Biochemist: One residue stands out at this site: a tryptophan on a target loop, large, flat and aromatic. The target is the MaoC-like domain-containing protein from a Chloroflexota bacterium, and the sequence may be just one domain of it.
Target: MNAAKPVTAATVHAGQELPGFQRAITGMIMRTRQWHGTNIVHSDPAMAARQGMKKPPATGQISAAYIQEMCVAFLGEAMFFNSLLDVRFRRPVFEDERLAIGGTVAEVTPQPGGKKIAIHAWAKNQDGVEVTTARIEAFLPEKK
The binder we start from is a 75-residue minibinder.
Starting binder: MRRIRELFIEASKEKPFTPEEVAERGSEALIAAYLRGQKKVPESFEEALDRNLVSLTITVNSDGSLKVVLEEEED

Here is the predicted structure of the unmutated complex.
Amino acid sequence: MNAAKPVTAATVHAGQELPGFQRAITGMIMRTRQWHGTNIVHSDPAMAARQGMKKPPATGQISAAYIQEMCVAFLGEAMFFNSLLDVRFRRPVFEDERLAIGGTVAEVTPQPGGKKIAIHAWAKNQDGVEVTTARIEAFLPEKK
Amino acid sequence: MRRIRELFIEASKEKPFTPEEVAERGSEALIAAYLRGQKKVPESFEEALDRNLVSLTITVNSDGSLKVVLEEEED
Repeated sequence: MNAAKPVTAATVHAGQELPGFQRAITGMIMRTRQWHGTNIVHSDPAMAARQGMKKPPATGQISAAYIQEMCVAFLGEAMFFNSLLDVRFRRPVFEDERLAIGGTVAEVTPQPGGKKIAIHAWAKNQDGVEVTTARIEAFLPEKK
Repeated sequence: MRRIRELFIEASKEKPFTPEEVAERGSEALIAAYLRGQKKVPESFEEALDRNLVSLTITVNSDGSLKVVLEEEED
């Protein structure tokens, strides 16, 4: 099966939905050194409790990484040049939660040689809470 | 001039990512690449993960170079 092709300056429009997906936050992911480093608030219940949390939270970068994954699938090479990803971490994410990753094209602005776009993206937990939000800006060059 | 795709290749421990892998696993490679391009961020990936971030802004310039701004939770 071929992967979907990235959006182009000719195909992009405001209101367009990005290719979203879901991810489960498992204990294996949370305990992988890649995602918690040496900050034990993410792996030690006593440390999490001292910071007012019920249990160790996942590092926020996991949800940012998922949003990046969606944006790379949508934008392709445009994500790698003249782009901005601005992420805000709103709520902690915990083991046993499921994140729905999604986004929409918020703005499309014609510019010389192509279009500038702005994307509103999110990670929502199983209760519909936006635990992470993001704005992405990118430039889609026009083909000859 | 370095491109972010080249940074993904350099961040790979074993072999370069293919374009398909970048599309599928770009988050891991992008985070690793930006850490290696940073001047004001922790020098290791593990140290960067130790931070309780409030926000993260990644700008990719026209030459593929990165600028990263972090905001941490106040004590």
What surrounds that tryptophan?

Structural biologist: It is W35. Around it the target offers helix residues, among them A64, A65, E69, V72 and F80, and a strand stretch from N82 to F89. Much of that is greasy, with a few acids such as D86. Nothing here has been tested at the bench: the poses and the effects on binding all come from a model. For the starting binder the model settles on no pose, so it has no trustworthy contacts to read.

Biochemist: Take I4L+S62G. I4 is in the binder's first strand, S62 in the loop after its second. Is this candidate worth synthesizing for tighter binding?

Structural biologist: Probably not; predicted binding looks about unchanged, so the starting binder remains the parent. Leucine is as greasy as isoleucine, which may be why little moves. Neither version has a dependable pose, so contacts can't tell us more.

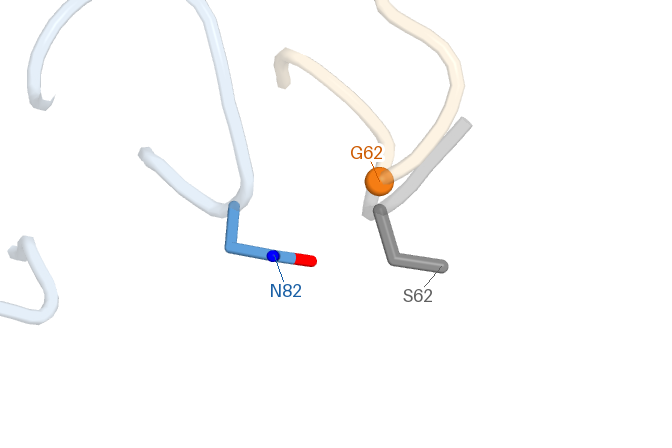
Close-up of S62G near the target's N82, with the old side chain gray, the new one orange and target residues blue. Each close-up shows one of several predicted models, with close polar atoms joined by dashes; the description keeps to bonds found in a majority of the models.

Biochemist: Next is I4Q+L56E, with L56 in the second strand. Which way does affinity shift?

Structural biologist: Downward; the model expects weaker binding, and the parent stays. Both mutations replace a greasy side chain with a polar one, and E56 also brings a charge. That may be the cost, but the pair can't be split and there is no settled pose to consult.

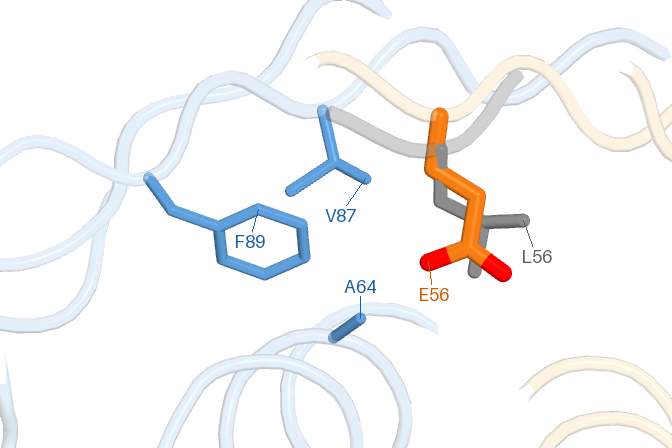
Close-up of L56E with the target's A64, V87 and F89.

Biochemist: Now S55Y+I58F, two aromatic rings going into strand 2. Does this reduce how well the binder holds on?

Structural biologist: Yes, the predicted hold is reduced, and the parent is kept. Both new side chains are bulkier than the old ones, so crowding is a fair guess. With no reliable placement before or after, it remains a guess, and either ring could be responsible.

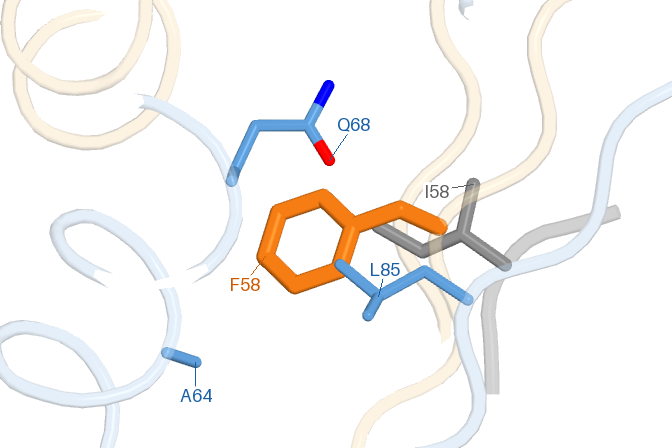
Close-up of I58F with the target's A64, Q68 and L85.

Biochemist: What about E24Y+V54G? E24 is in the first helix, V54 in the second strand. Positive, negative or null?

Structural biologist: Null, as far as the model can tell, so the parent doesn't change. The candidate swaps an acid for an aromatic and strips the side chain from position 54. Those are large chemical changes, yet no confident contacts show why they make no difference.

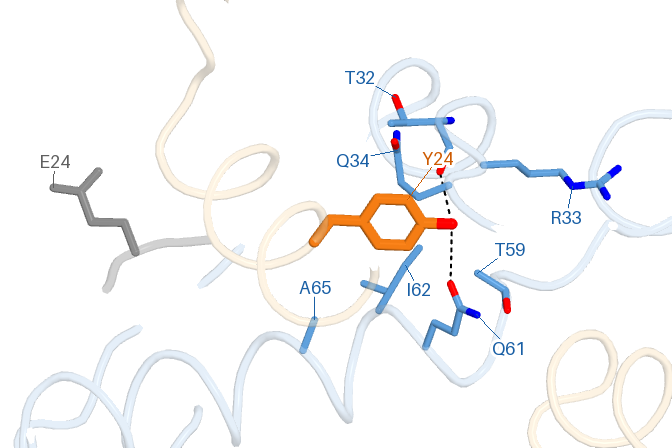
Close-up of E24Y, the old binder laid onto the new pose, with target residues including Q34, Q61, I62 and A65.

Biochemist: I31N+T59F puts an amide into helix 2 and a ring into strand 2. Would you make it?

Structural biologist: Probably not for affinity, which is predicted to stay about level. The parent carries on. Position 31 loses grease while position 59 gains it, so opposing effects could cancel, but without a firm pose that can't be checked.

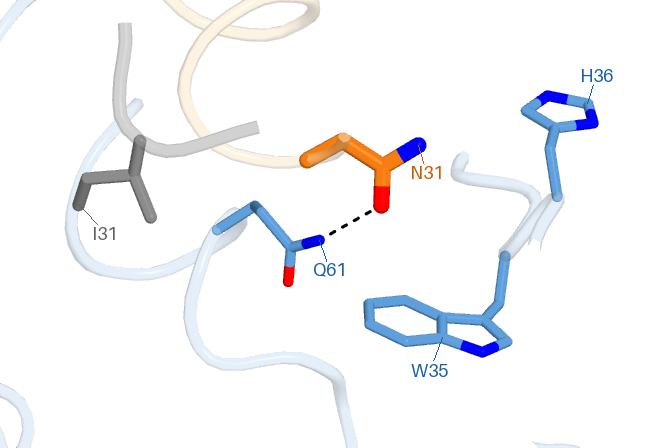
Close-up of I31N, the old binder laid onto the new pose, with the target's W35, H36 and Q61.

Biochemist: Then T57I+T59Y, both in strand 2. Which direction?

Structural biologist: Downward, by prediction, and the parent stands. T57I removes a hydroxyl that could form hydrogen bonds, which may matter. T59Y keeps a hydroxyl but adds a bulky ring. The two arrive together, and no pose is trusted enough to separate them.

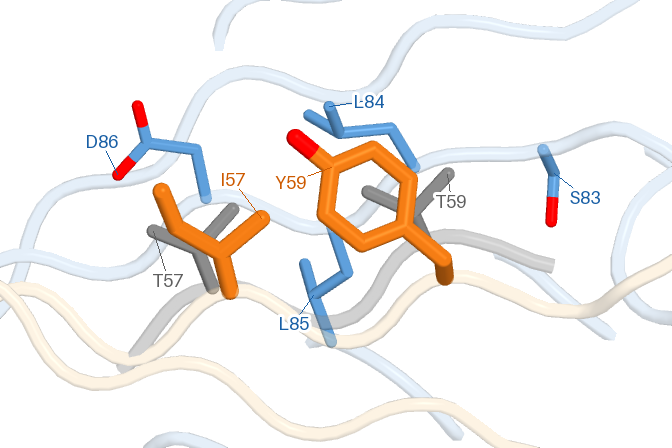
Close-up of T57I and T59Y with the target's S83, L84, L85 and D86.

Biochemist: F45S+R51S trims a ring from helix 3 and a positive charge from the loop that follows. Does the binder lose its grip?

Structural biologist: No, the modelled hold is essentially unaffected, and the parent remains. Perhaps neither large side chain is doing much for binding at this stage. The model still can't place the binder, so that is only an inference from the flat result.

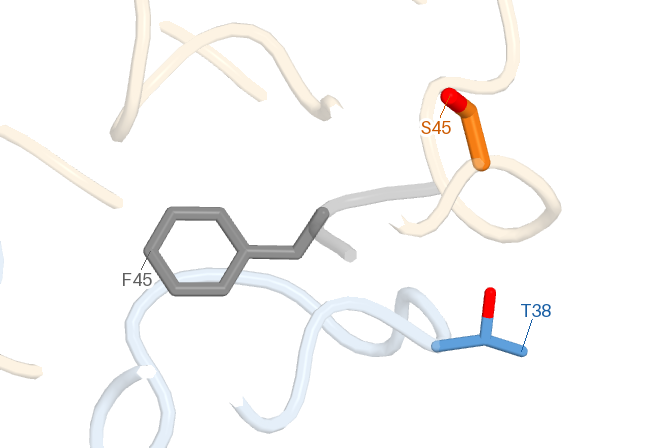
Close-up of F45S, the old binder laid onto the new pose, with the target's T38.

Biochemist: A23Q+N61S: a longer, polar side chain in helix 1 and a shorter one in strand 2. What is the effect on affinity?

Structural biologist: Null, on the computed ranking; the parent is unchanged. N61S keeps a small polar group, so a mild effect there is plausible. Why the larger change at A23 costs nothing is unexplained, since no contacts are resolved.

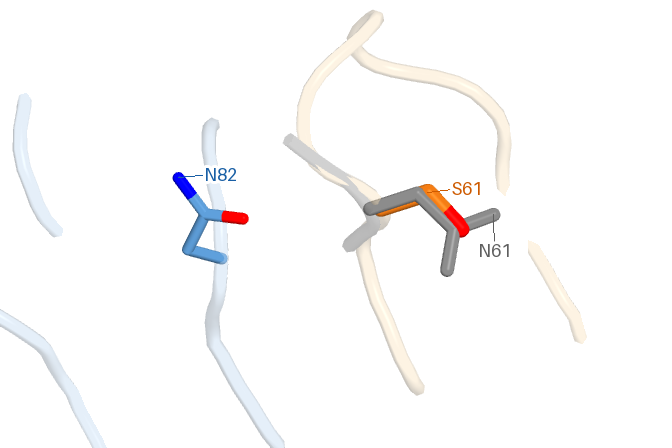
Close-up of N61S near the target's N82.

Biochemist: E28D+L56S returns to position 56, this time with a small polar residue, and shortens an acid in helix 2. Worth synthesizing?

Structural biologist: No; the model predicts weaker binding, so the parent is retained. E28D preserves the charge, while L56S gives up most of a greasy side chain. That makes L56S the likelier culprit, especially as L56E also sat in a weaker candidate. Still, neither mutation has been isolated.

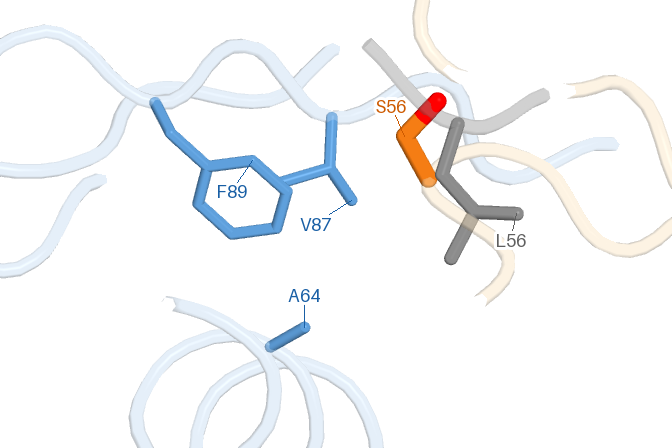
Close-up of L56S with the target's A64, V87 and F89.

Biochemist: In helix 3, E46S+L49V removes a charge and shortens a greasy side chain. Up or down?

Structural biologist: Neither; affinity is predicted to be about the same, and the parent holds its place. Valine is still greasy, so L49V is a gentle change. Losing the acid at 46 shows no clear benefit or penalty, and there is no dependable pose to say more.

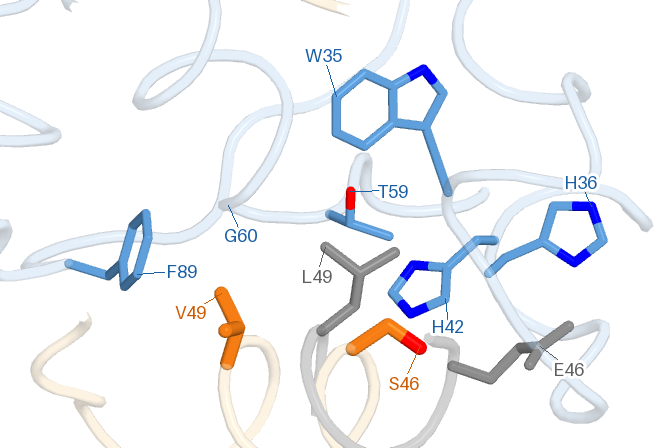
Close-up of E46S and L49V, the old binder laid onto the new pose, with target residues including W35, H42 and F89.

Biochemist: F45Y+E46A touches helix 3 again. Does that loosen the binder?

Structural biologist: No, the expected hold is much as before, and the parent stays put. Tyrosine keeps the aromatic ring of F45, and the acid at 46 again disappears without visible effect. The contacts remain unresolved.

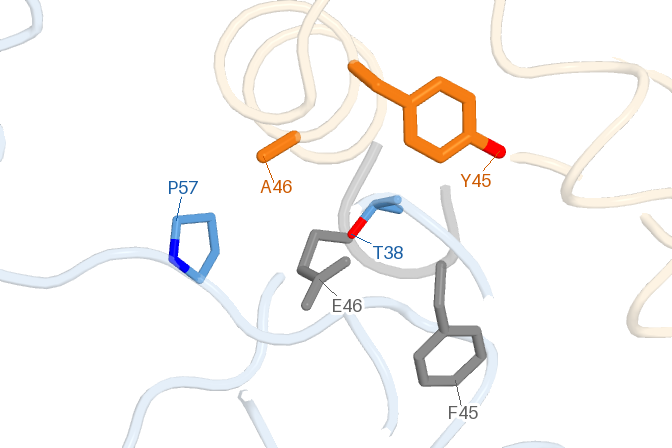
Close-up of F45Y and E46A, the old binder laid onto the new pose, with the target's T38 and P57.

Biochemist: A23N+F45H tries two more polar side chains at positions we have already visited. Positive, negative or null?

Structural biologist: Null again in the prediction, with no change of parent. Position 45 has now taken serine, tyrosine and histidine without a clear shift, so its side chain may matter little here. That view is provisional, because the binder still has no settled position.

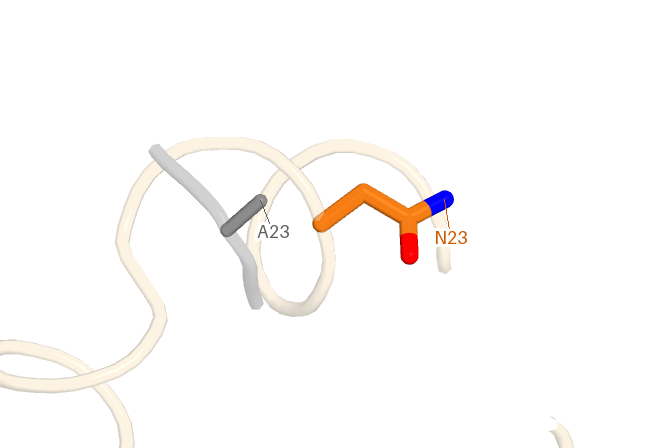
Close-up of A23N, the old binder laid onto the new pose; no target residue is near enough to be drawn.

Biochemist: E46N+D50G removes two acids from helix 3, leaving no side chain at all at position 50. Is it worth making?

Structural biologist: Yes, likely worth it: predicted binding is far better, and this candidate becomes the parent. The model now commits to a pose. The backbone of G50 hydrogen-bonds to the target's N39, while N46 only grazes G37. Glycine's lack of a side chain may help the backbone get close. S46 and A46 changed little in earlier pairs, which points towards D50G without proving it.

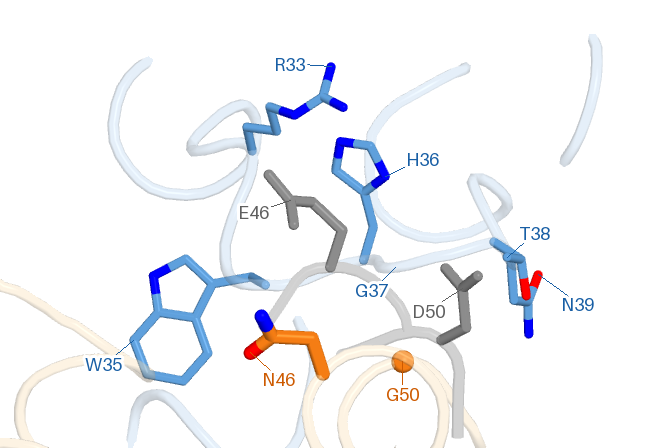
Close-up of E46N and D50G with target residues including W35, G37, T38 and N39.

Biochemist: From that parent, N52A+I58V. N52 is in a loop with no steady target contact. I58, in strand 2, pairs backbone to backbone with the target's L85 and rests its side chain against it. Which way does affinity go?

Structural biologist: Sharply downward in the prediction, so the parent is kept. The confident pose disappears, taking the L85 contacts with it. Valine is one carbon smaller than isoleucine and may fill the space against L85 less well. N52A can't be ruled out as a contributor.

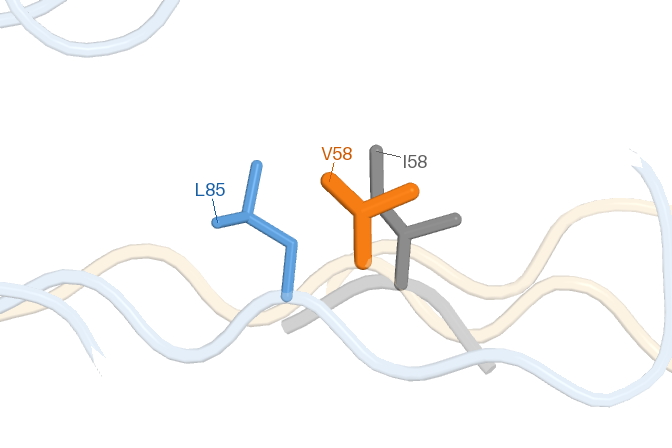
Close-up of I58V with the target's L85.

Biochemist: L56F+I58M keeps both strand positions greasy but changes their shape. In the parent, L56 pairs with the backbone of V87 and covers F89. Does this weaken the hold?

Structural biologist: Yes, by a large margin in the model, and the parent survives. F56 keeps its backbone bond and reaches A64, V87 and F89, so it touches more locally. M58 keeps its bond to L85 but loses the side-chain packing. Elsewhere, P19 leaves V72, V22 leaves E69 and L30 leaves A64. The bulkier ring may disturb the fit, though the mutations share the blame.

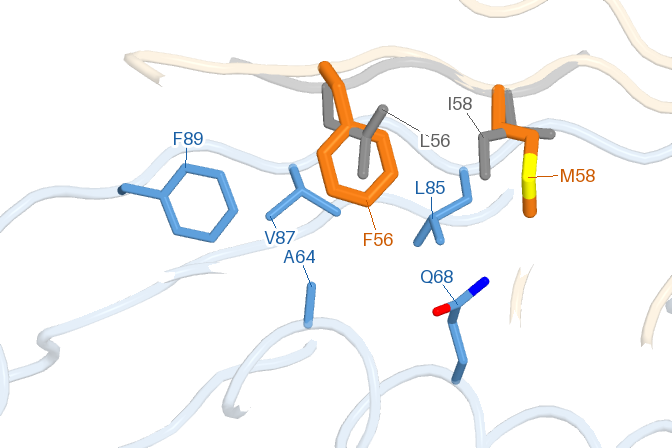
Close-up of L56F and I58M with the target's A64, Q68, L85, V87 and F89.

Biochemist: F17P+S27G changes two binder loops. F17 just skims V72 and F80, while S27 lies against W35. What happens to affinity?

Structural biologist: Positive: binding is predicted to improve, and this is the new parent. P17 now sits firmly against F80, perhaps helped by proline's rigidity. G27 gives up W35 for light touches on I62, A65 and Y66, and the L49 backbone loses its hydrogen bond to Q61. The gain therefore comes despite some losses, and the pair can't be divided.

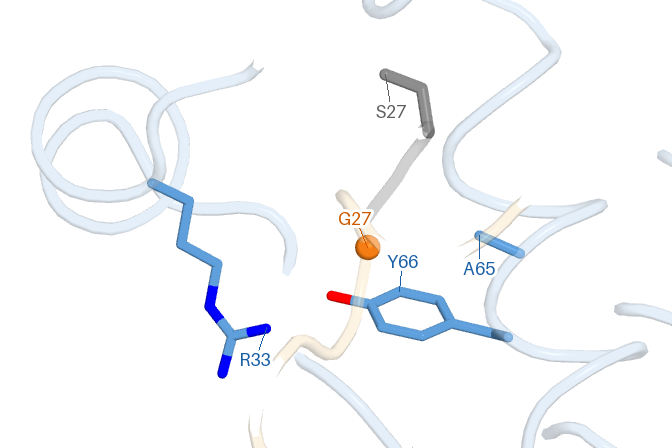
Close-up of S27G, the old binder laid onto the new pose, with the target's R33, A65 and Y66.

Biochemist: I31L+V54D next. I31, in helix 2, only grazes W35; V54, in strand 2, pairs through its backbone with F89. Would you synthesize this one?

Structural biologist: Yes, it looks worthwhile: the model expects better binding, and it takes over as the parent. L31 now packs properly against W35, a sensible match of greasy and aromatic surfaces. D54 simply keeps the backbone pairing with F89, so its own share is unclear. The L49 backbone also regains its hydrogen bond to Q61.

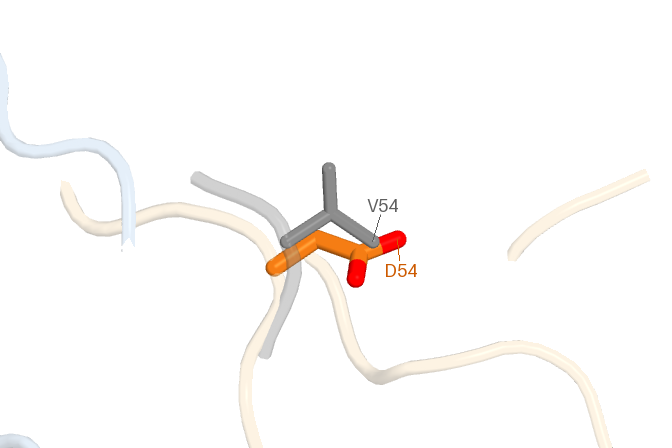
Close-up of V54D; no target residue is near enough to be drawn.

Biochemist: G27S+T57I restores the serine at 27 and puts isoleucine at 57, where T57 hydrogen-bonds to D86 and packs on it. Which direction?

Structural biologist: Downward, and steeply, by prediction; the parent is not replaced. I57 packs on L84 and D86, but its side chain can't hydrogen-bond, which may be the main cost. S27 grazes only A65. The whole pose shifts too, and P16 and P17 come away from F80, with P16 also leaving F81. T57I has now appeared in two weaker candidates, each time with a partner.

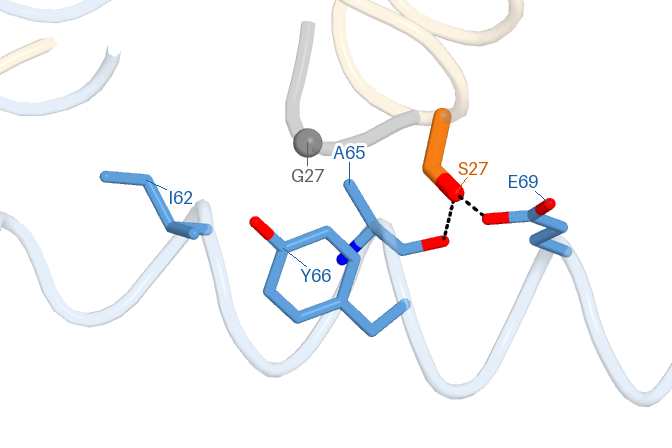
Close-up of G27S with the target's I62, A65, Y66 and E69.

Biochemist: So which binder finishes best?

Structural biologist: The I31L+V54D candidate, which also carries E46N, D50G, F17P and S27G. It is predicted to bind far better than the starting binder, with a confident pose.
Final binder: MRRIRELFIEASKEKPPTPEEVAERGGEALLAAYLRGQKKVPESFNEALGRNLDSLTITVNSDGSLKVVLEEEED

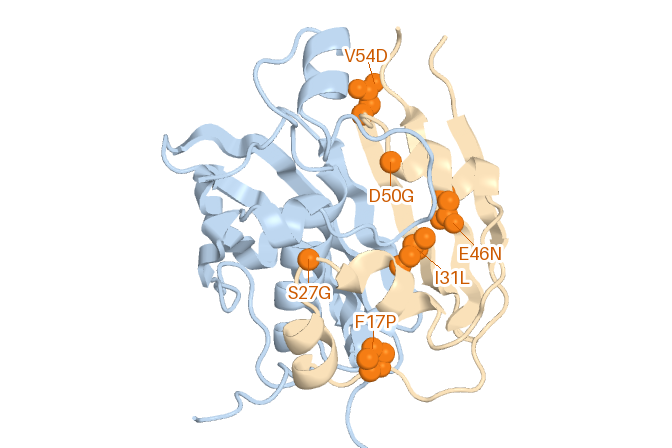
The whole final complex, target pale blue and binder pale orange, with the side chains that differ from the start as orange spheres.

Biochemist: What, then, does this target want from a binder?

Structural biologist: Above all, the predictions favor a strand laid along the target's own, pairing by backbone from D54 to N61 with F89, V87, L85, S83 and N82. Within it, they favor leucine at 56, against F89, and isoleucine at 58, against L85. Every replacement tried at either position, whether polar, smaller or larger, sat in a weaker candidate, always with a partner. Position 57 seems to want a hydrogen-bonding side chain for D86, so threonine is the safer choice over isoleucine.

Around the strand, greasy side chains suit the rest of the surface: L31 and L49 on W35, L30 on A64 and A65, V22 on V72, and P16 and P17 on F80. Glycine at 50 is favored where the backbone approaches the loop, now bonding to H42, and glycine at 27 looks better than serine. Both of those readings come from paired mutations.

Avoid charge at 56 and be wary of extra bulk at 56 and 58. Don't judge a mutation by its local contacts alone, either: F56 touched more of the target, yet its candidate fell far behind in the predictions. Positions 23 and 45 appear tolerant, but they were tried only before the pose settled, so that evidence is weak.